Interviewer: What is the target, and where does the binder sit?

Designer: It is an endonuclease from the Parcubacteria group, or possibly one domain of it. An antibody Fv is modelled against a surface of strands, with neighbouring helices and loops. Every structure here, and every verdict on whether binding improves, weakens or holds, is computed rather than measured.

Interviewer: The target sequence is: MFFVYIIENNNGKLYIGQTYNLEKRILGHNELGKGYTSKFRPWKLVYSEKFDSRKEAMEREKYLKTGVGREWIKDNIKRA

The starting antibody, numbered sequentially along each chain, is: VH: EVQLVESGGGLVQPGKSLKLSCEASGFSIINTNLHWVRQAPGRGLESVAYINYNSSSKKYADAVKGRFTVSRDNAKNLLFLQMNILKSEDTAMYYCARTHLPGLYWGQGTMVTVSS VL: DIQMTQSPSSLPASLGDRVTINCQASQDIQGAVNWYQQKPGKAPKLLIYYANYLEDGVPSRFSGSGSGRDSSFTISSLESEDIGSYYCQQSFALLDTFGPGTKLEIK

Co-folded model of the target and the binder:
């Protein structure tokens, strides 16, 4: 099982990722990791999708990182 | 506002067919995963079918495999459930649901009664 | 299919009580559990998603936790509007599955 996910910090910054273990990846973003996202903690999960194919998950992640994909996120994920 | 409205329920005899529809409004289903969930009277919730955003992946509960078919028309903002060879144990409220976050948002349901 | 178990099946409680409902999956679901409230004659309403995230507009007396196969749902101080049925749901596999439910009643 593969996951494409979106996390949001308190300032509205979004991060889009792909993983086979979403629980462990979020723990890395908020607590254990030292990469880019560690500078902007804390992070809240605001969207996820699940796939039984890594290829489909990678394609979806790439789409969501495009300008069109980011407009879809803006229009469809927790907007009032 | 975001809404899901199910239709096509009713009273039907065992062995017959029925097609349910779900109309989405206030959002486009084009990039969403969709679900059918049912609840027999006085019973709990049971997932029936799953269809991903582009119809490339479909899953069914064991109790309905080979009898039910899920489909979608993204241009018309519609989700369907074709129910064949209906049995009395298929009697339930049928809910349409969309993925929201990792959870679901639900429609109001349409009642299907399978009885002689 | 991932089987979900849930306990207790019926939960009589008094106003102001701390109430806890437990849920277990037949396999590791990596904390991918959601919790719903259902009132009689109504569709289920999402309360908690992905183990411990509170849905917008849901009162802070509701909370959840979980990892691996195990999860729990808590109401810190029961109110009269909290009467209803509660369901856990795994969202790890493509076909979601639900626990059998817990009926919460005021005694």
């Amino acid at each position: 099982m593969f996951f494409v996910y979106i996390i949001e910090n308190n300032n509205g910054k979004l991060y889009i990722g792909q993983t086979y273990n979403l629980e462990k990846r979020i723990l890395g973003h908020n607590e254990l990791g030292k990469g880019y996202t560690s500078k902007f903690r804390p992070w809240k999960l605001v969207y996820s999708e699940k796939f039984d194919s890594r290829k489909e998950a990678m394609e979806r992640e790439k789409y969501l990182k495009t300008g069109v994909g980011r407009e879809w996120i803006k229009d469809n994920i927790k907007r009032a | 506002e975001v809404q899901l409205v199910e239709s096509g329920g009713g009273l039907v005899q065992p062995g017959k067919s029925l097609k349910l529809s779900c109309e989405a409004s206030g959002f486009s289903i084009i990039n969403t995963n969709l679900h059918w969930v049912r609840q027999a009277p006085g019973r709990g919730l049971e997932s029936v079918a799953y269809i991903n955003y582009n119809s490339s992946s479909k899953k069914y509960a064991d109790a309905v495999k080979g009898r039910f078919t899920v489909s979608r028309d993204n241009a018309k903002n519609l989700l369907f459930l074709q129910m064949n060879i209906l049995k009395s144990e298929d009697t339930a409220m049928y809910y349409c649901a969309r993925t929201h976050l990792p959870g679901l948002y639900w429609g109001q349901g349409t009642m299907v009664t399978v009885s002689s | 299919d991932i089987q979900m178990t849930q306990s207790p099946s019926s939960l009589p409680a008094s106003l102001g009580d701390r109430v806890t409902i437990n849920c277990q999956a037949s396999q590791d679901i990596q904390g991918a559990v959601n919790w719903y409230q259902q009132k009689p004659g109504k569709a289920p309403k999402l309360l908690i998603y992905y183990a411990n995230y509170l849905e917008d507009g849901v009162p802070s007396r509701f909370s959840g936790s979980g990892s691996g196969r195990d999860s729990s749902f808590t109401i810190s101080s029961l109110e009269s509007e909290d009467i209803g049925s509660y369901y856990c749901q795994q969202s790890f596999a493509l076909l979601d599955t639900f626990g059998p439910g817990t009926k919460l009643e005021i005694k």

What happens with L to T at light-chain position 94?

Designer: This CDR-L3 leucine rests against the target's M1 and K50. The variant scores level with the template, meaning the best design so far, which stays as it is. Threonine only grazes those residues, but new heavy-chain contacts with the target's E49, F51 and W72 may compensate.

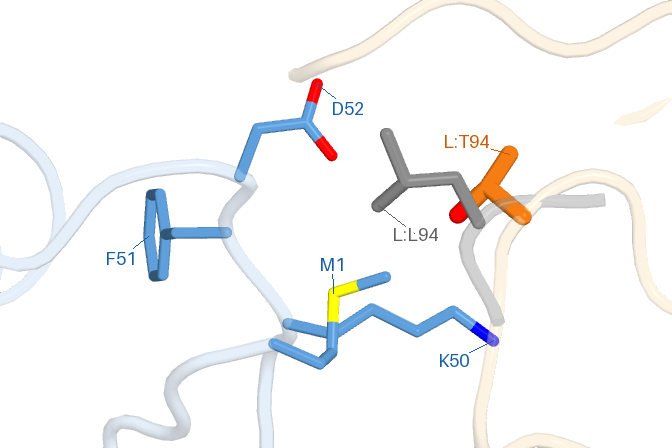
L to T at light-chain position 94 near target M1, K50, F51 and D52, with the old side chain gray, the new one orange and the target's residues blue. Throughout, dashed lines are the polar contacts of just the one model drawn; the discussion ignores those that don't recur across predictions.

Interviewer: And N to A at heavy-chain position 33?

Designer: The asparagine, in CDR-H1, just brushes the target's E49. Replacing it is expected to make little difference. Alanine has no stable contact, so the amide probably contributes little.

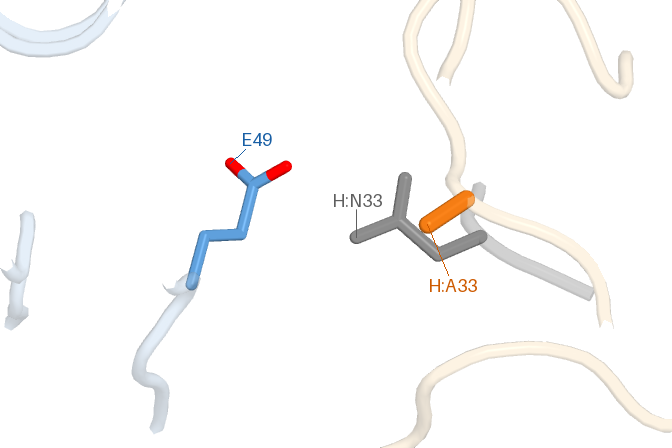
N to A at heavy-chain position 33, with target E49.

Interviewer: What about T to N at heavy-chain position 99?

Designer: This CDR-H3 threonine lightly touches the target's S48. The variant scores about the same as the template. Asparagine finds no lasting partner, and a new hydrogen bond from heavy-chain H100 to the backbone of target N76 brings no evident advantage.

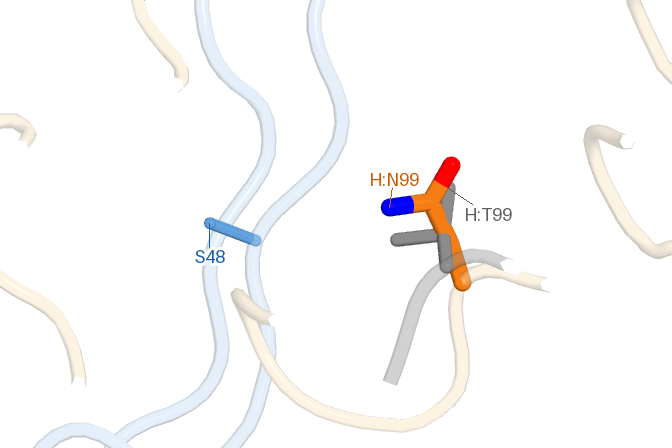
T to N at heavy-chain position 99, with target S48.

Interviewer: How does D to E at light-chain position 56 fare?

Designer: The CDR-L2 aspartate forms a salt bridge with the target's K44. The substitution is expected neither to help nor to hurt. Glutamate keeps the charge but loses the bridge, which suggests that this pairing is dispensable.

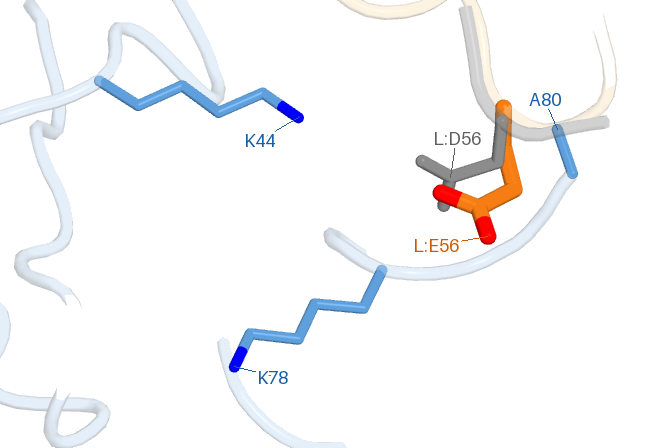
D to E at light-chain position 56, with target K44, K78 and A80.

Interviewer: What about Y to L at heavy-chain position 53, together with Y to E at light-chain position 49?

Designer: The heavy-chain tyrosine, in CDR-H2, grazes the target's F51. The light-chain one, in the framework, hydrogen-bonds to the backbone of target L45. The pair scores far below the template. No reliable binding arrangement is predicted, so there are no new contacts to interpret. A charge beside the nonpolar target L45 may be costly, but either substitution could be responsible.

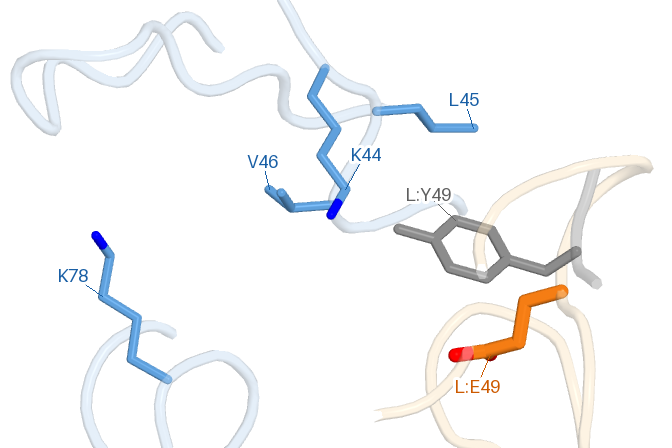
Y to E at light-chain position 49, with target K44, L45, V46 and K78.

Interviewer: And N to R at heavy-chain position 33, with P to S at heavy-chain position 102?

Designer: The asparagine brushes target E49, while the CDR-H3 proline lies against target L45. Together the substitutions are expected to hurt. Arginine presses on E49 and hydrogen-bonds to the backbone of target K50, while serine only skims target S48. Light-chain Y50 stops packing against target E23, and light-chain D56 loses its salt bridge. Fitting the bulky arginine may shift the antibody, though this variant cannot separate the two effects.

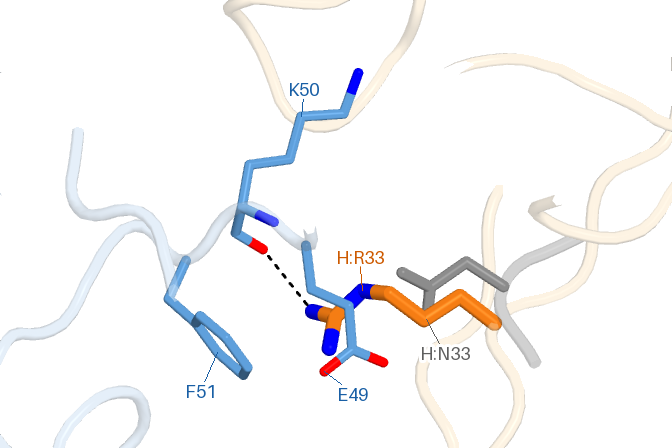
N to R at heavy-chain position 33, with target E49, K50 and F51.

Interviewer: What comes of S to A at heavy-chain position 56, plus Y to K at light-chain position 50?

Designer: The CDR-H2 serine hydrogen-bonds to target E56. The CDR-L2 tyrosine nestles among the target's L22, E23, I26 and L45, and bonds to the E23 backbone. This variant scores below the template. Alanine loses the serine's bond, and lysine retains only L22 and L45. A flexible, charged chain probably covers this largely nonpolar patch less well than a ring, although the missing serine hydroxyl may also matter.

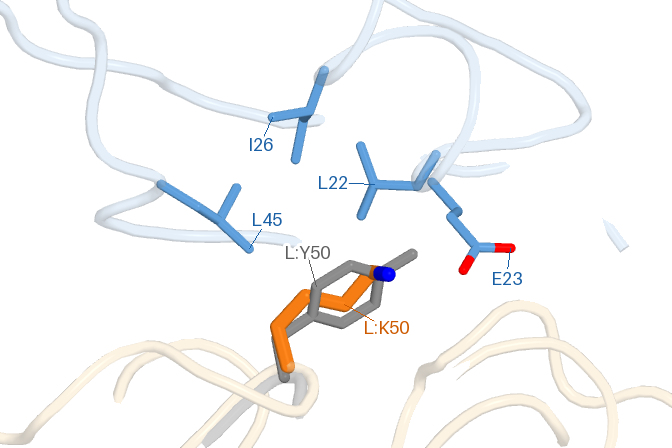
Y to K at light-chain position 50, with target L22, E23, I26 and L45.

Interviewer: And in the light chain, Y to S at position 49 with Y to G at position 50?

Designer: These are the tyrosines that bond to the target backbone at L45 and E23, the second also covering that nonpolar patch. Replacing both is expected to hurt badly. The prediction settles on no dependable placement of the antibody. Such small residues presumably leave the patch uncovered, but each tyrosine's share is unknown.

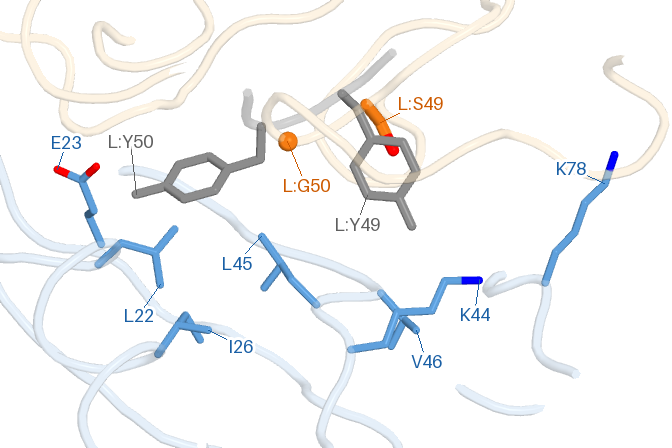
Y to S at light-chain position 49 and Y to G at 50, with target residues including L22, E23, I26 and L45.

Interviewer: What about N to G at heavy-chain position 31, with G to K at light-chain position 31?

Designer: The CDR-H1 asparagine bonds to target R60 through both backbone and side chain, and leans on target W72. The CDR-L1 glycine scarcely reaches target E23. The variant scores above the template and replaces it, so both substitutions carry forward.

The new glycine keeps the backbone bond to R60. Nearby, the backbone of heavy-chain I30 bonds to W72, and heavy-chain Y53 settles against target F51. Lysine lies against E23, which gains a hydrogen bond from light-chain S67 and loses its packing with light-chain Y50. Positive charge plausibly suits that acidic spot, and glycine may let its loop fit more closely, but neither is tested alone.

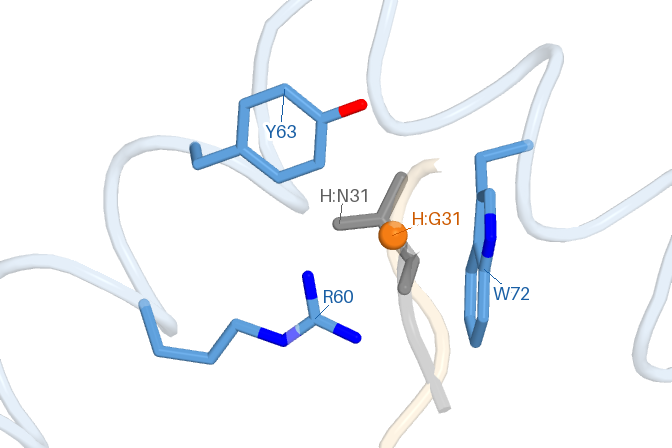
N to G at heavy-chain position 31, with target R60, Y63 and W72.

Interviewer: In the heavy chain, what do T to F at position 32 and H to Y at position 100 do?

Designer: The CDR-H1 threonine grazes the target's W72 and N76, and the CDR-H3 histidine has no stable contact. This pair is expected to help, and both join the template. Phenylalanine sits against W72 and N76, while tyrosine lies along the target's K78 and A80. Heavy-chain V2 also meets A80, and heavy-chain R98 bonds to the backbone of target R79. The larger rings probably fill space near the target's C-terminus, though the credit cannot be divided.

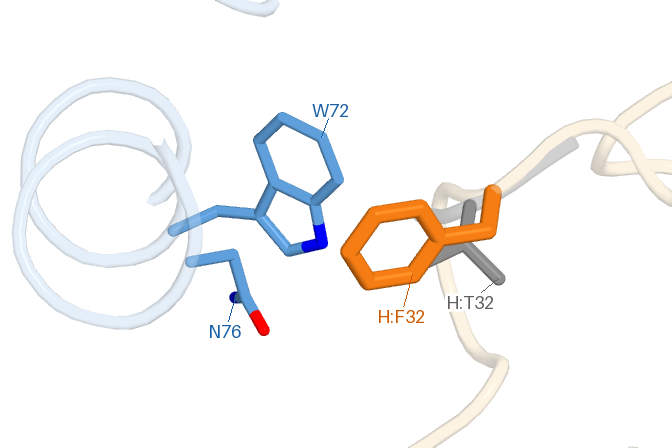
T to F at heavy-chain position 32, with target W72 and N76.

Interviewer: And P to I at heavy-chain position 102, with S to N at light-chain position 91?

Designer: The proline contacts target L45, and the CDR-L3 serine bonds through its backbone to target K50. The result scores below the template. Isoleucine reaches both L45 and target Y47, and asparagine touches and bonds to K50. However, heavy-chain V2, R98 and T99 lose their contacts with the target's A80, R79 and Y47, respectively. Added bulk may buy local contacts at the expense of the wider fit.

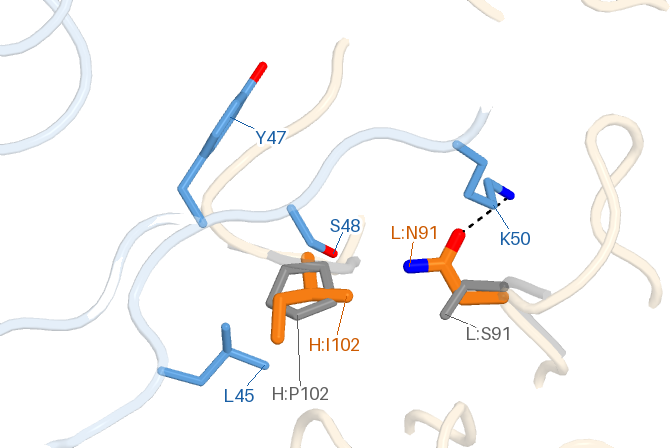
P to I at heavy-chain position 102 and S to N at light-chain position 91, with target L45, Y47, S48 and K50.

Interviewer: How about Y to E at light-chain position 53, with L to G at light-chain position 94?

Designer: The CDR-L2 tyrosine covers the target's K44 and L45. In this template, the leucine contacts the target's M1, K50, F51 and D52. The variant scores far below the template. Glutamate keeps only K44, glycine offers just a backbone bond to K50, and heavy-chain contacts with the target's E56, R79 and A80 disappear. Lost packing at either site, or both, is the likely cause.

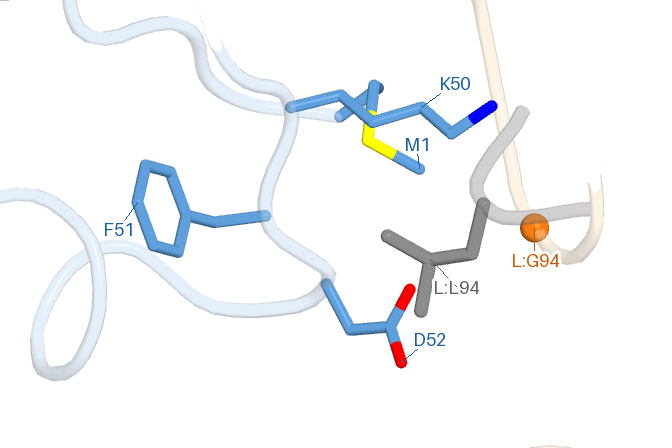
L to G at light-chain position 94, with target M1, K50, F51 and D52.

Interviewer: What does P to S at heavy-chain position 102 do on its own?

Designer: The proline still rests on target L45. Serine is expected to help, and it enters the template. It only skims L45 and target S48, but neighbouring heavy-chain L101 gains a backbone-to-backbone hydrogen bond with S48, and light-chain Q30 bonds to the backbone of target Y20.

Removing proline's ring without adding bulk may let the loop pair with the target strand. This points to arginine at heavy-chain position 33 as the liability in the earlier pair, although the template has changed since then.

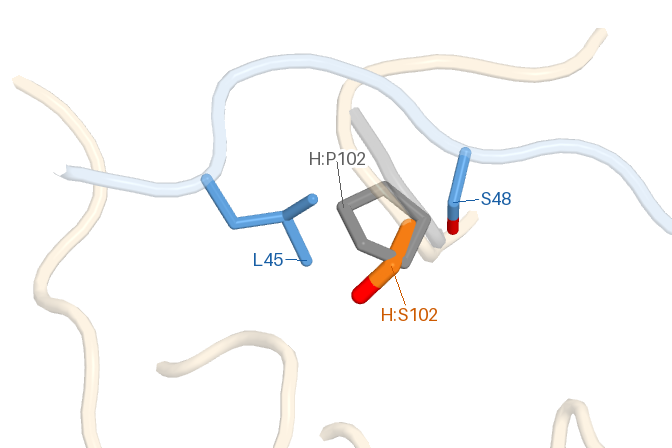
P to S at heavy-chain position 102, with target L45 and S48.

Interviewer: What about I to V at heavy-chain position 30, with E to A at light-chain position 55?

Designer: The CDR-H1 isoleucine bonds through its backbone to target W72, while the CDR-L2 glutamate has no regular partner on the target. The variant scores about even with the template and is not kept. Valine preserves the bond, and alanine makes no stable contact. Light-chain Q30 and F92 lose the target's Y20 and M1, respectively, at no apparent cost.

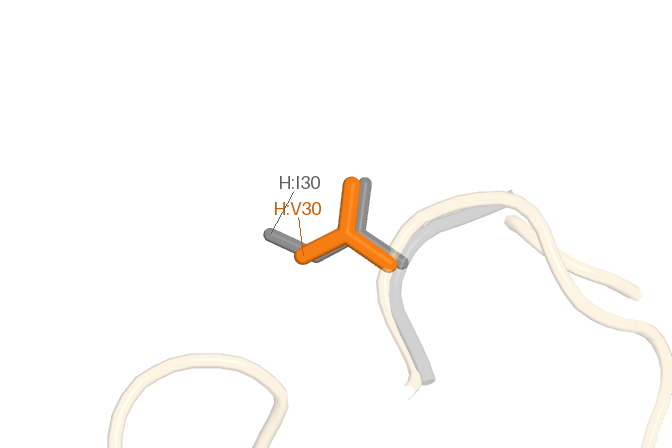
I to V at heavy-chain position 30, with no target residue close enough to be drawn.

Interviewer: And L to T at light-chain position 94, on this template?

Designer: Leucine touches the target's M1, K50, F51 and D52. Again little change is expected, so leucine stays. Threonine holds K50 and F51 and hydrogen-bonds to D52, perhaps trading nonpolar contact for a polar one of similar value.

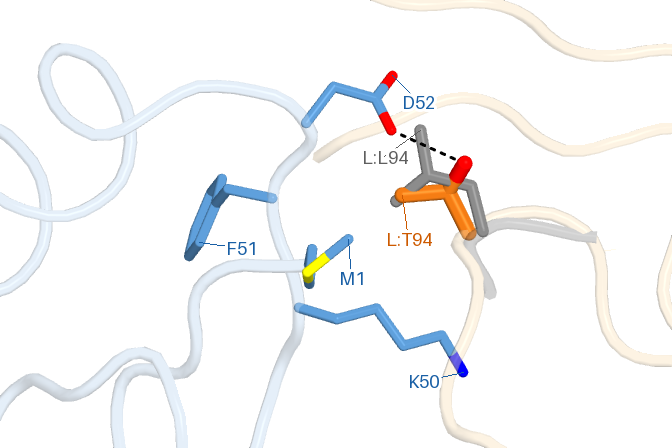
L to T at light-chain position 94, with target M1, K50, F51 and D52.

Interviewer: What about I to V at heavy-chain position 30 alone?

Designer: Isoleucine's contact remains its backbone bond to target W72. Valine scores on a par with the template and is not adopted. The bond survives, probably because it does not need the extra carbon, while light-chain Q30 again loses target Y20.

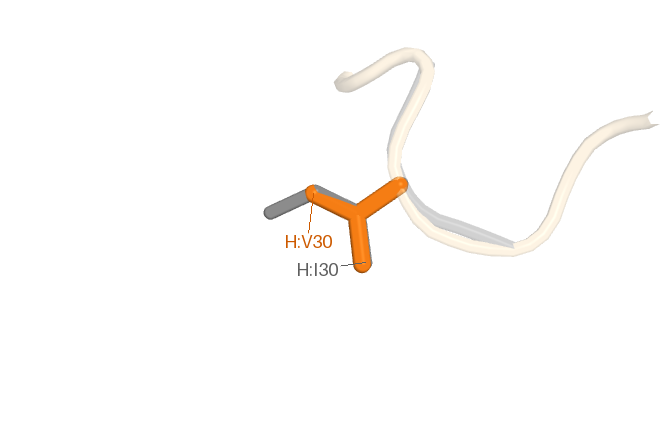
I to V at heavy-chain position 30, with no target residue near enough to show.

Interviewer: Which design is best overall?

Designer: The one with heavy-chain G31, F32, Y100 and S102, and light-chain K31. It scores far above the start, and its interface is predicted with confidence.

Its sequence is: VH: EVQLVESGGGLVQPGKSLKLSCEASGFSIIGFNLHWVRQAPGRGLESVAYINYNSSSKKYADAVKGRFTVSRDNAKNLLFLQMNILKSEDTAMYYCARTYLSGLYWGQGTMVTVSS VL: DIQMTQSPSSLPASLGDRVTINCQASQDIQKAVNWYQQKPGKAPKLLIYYANYLEDGVPSRFSGSGSGRDSSFTISSLESEDIGSYYCQQSFALLDTFGPGTKLEIK

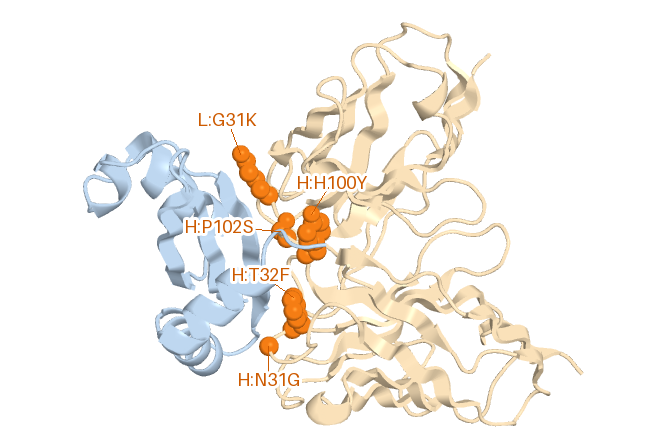
The whole final complex, with the target pale blue, the binder pale orange and the side chains that differ from the start as orange spheres.

Interviewer: So what does this target want from a binder?

Designer: The predictions favor aromatic side chains in two regions: light-chain Y49, Y50 and Y53 around the target's L22, I26 and L45, and heavy-chain F32 and Y100 against its W72, N76, K78 and A80. Along the target strand, they favor a small serine at heavy-chain position 102, with heavy-chain L101 against target V46 and paired with the S48 backbone. They also favor the combination of heavy-chain G31 near target R60 and positively charged light-chain K31 beside target E23.

Target K50 is held by CDR-L3 backbone bonds and the acidic light-chain D96, while heavy-chain K59 pairs with target D52. Leucine or threonine serves at light-chain position 94.

The warnings all come from paired substitutions, so they are less certain for any single position. The predictions disfavor charged or tiny replacements for those light-chain tyrosines, glycine at light-chain position 94, and extra bulk at heavy-chain positions 33 and 102 or light-chain position 91, even where that bulk adds local contacts.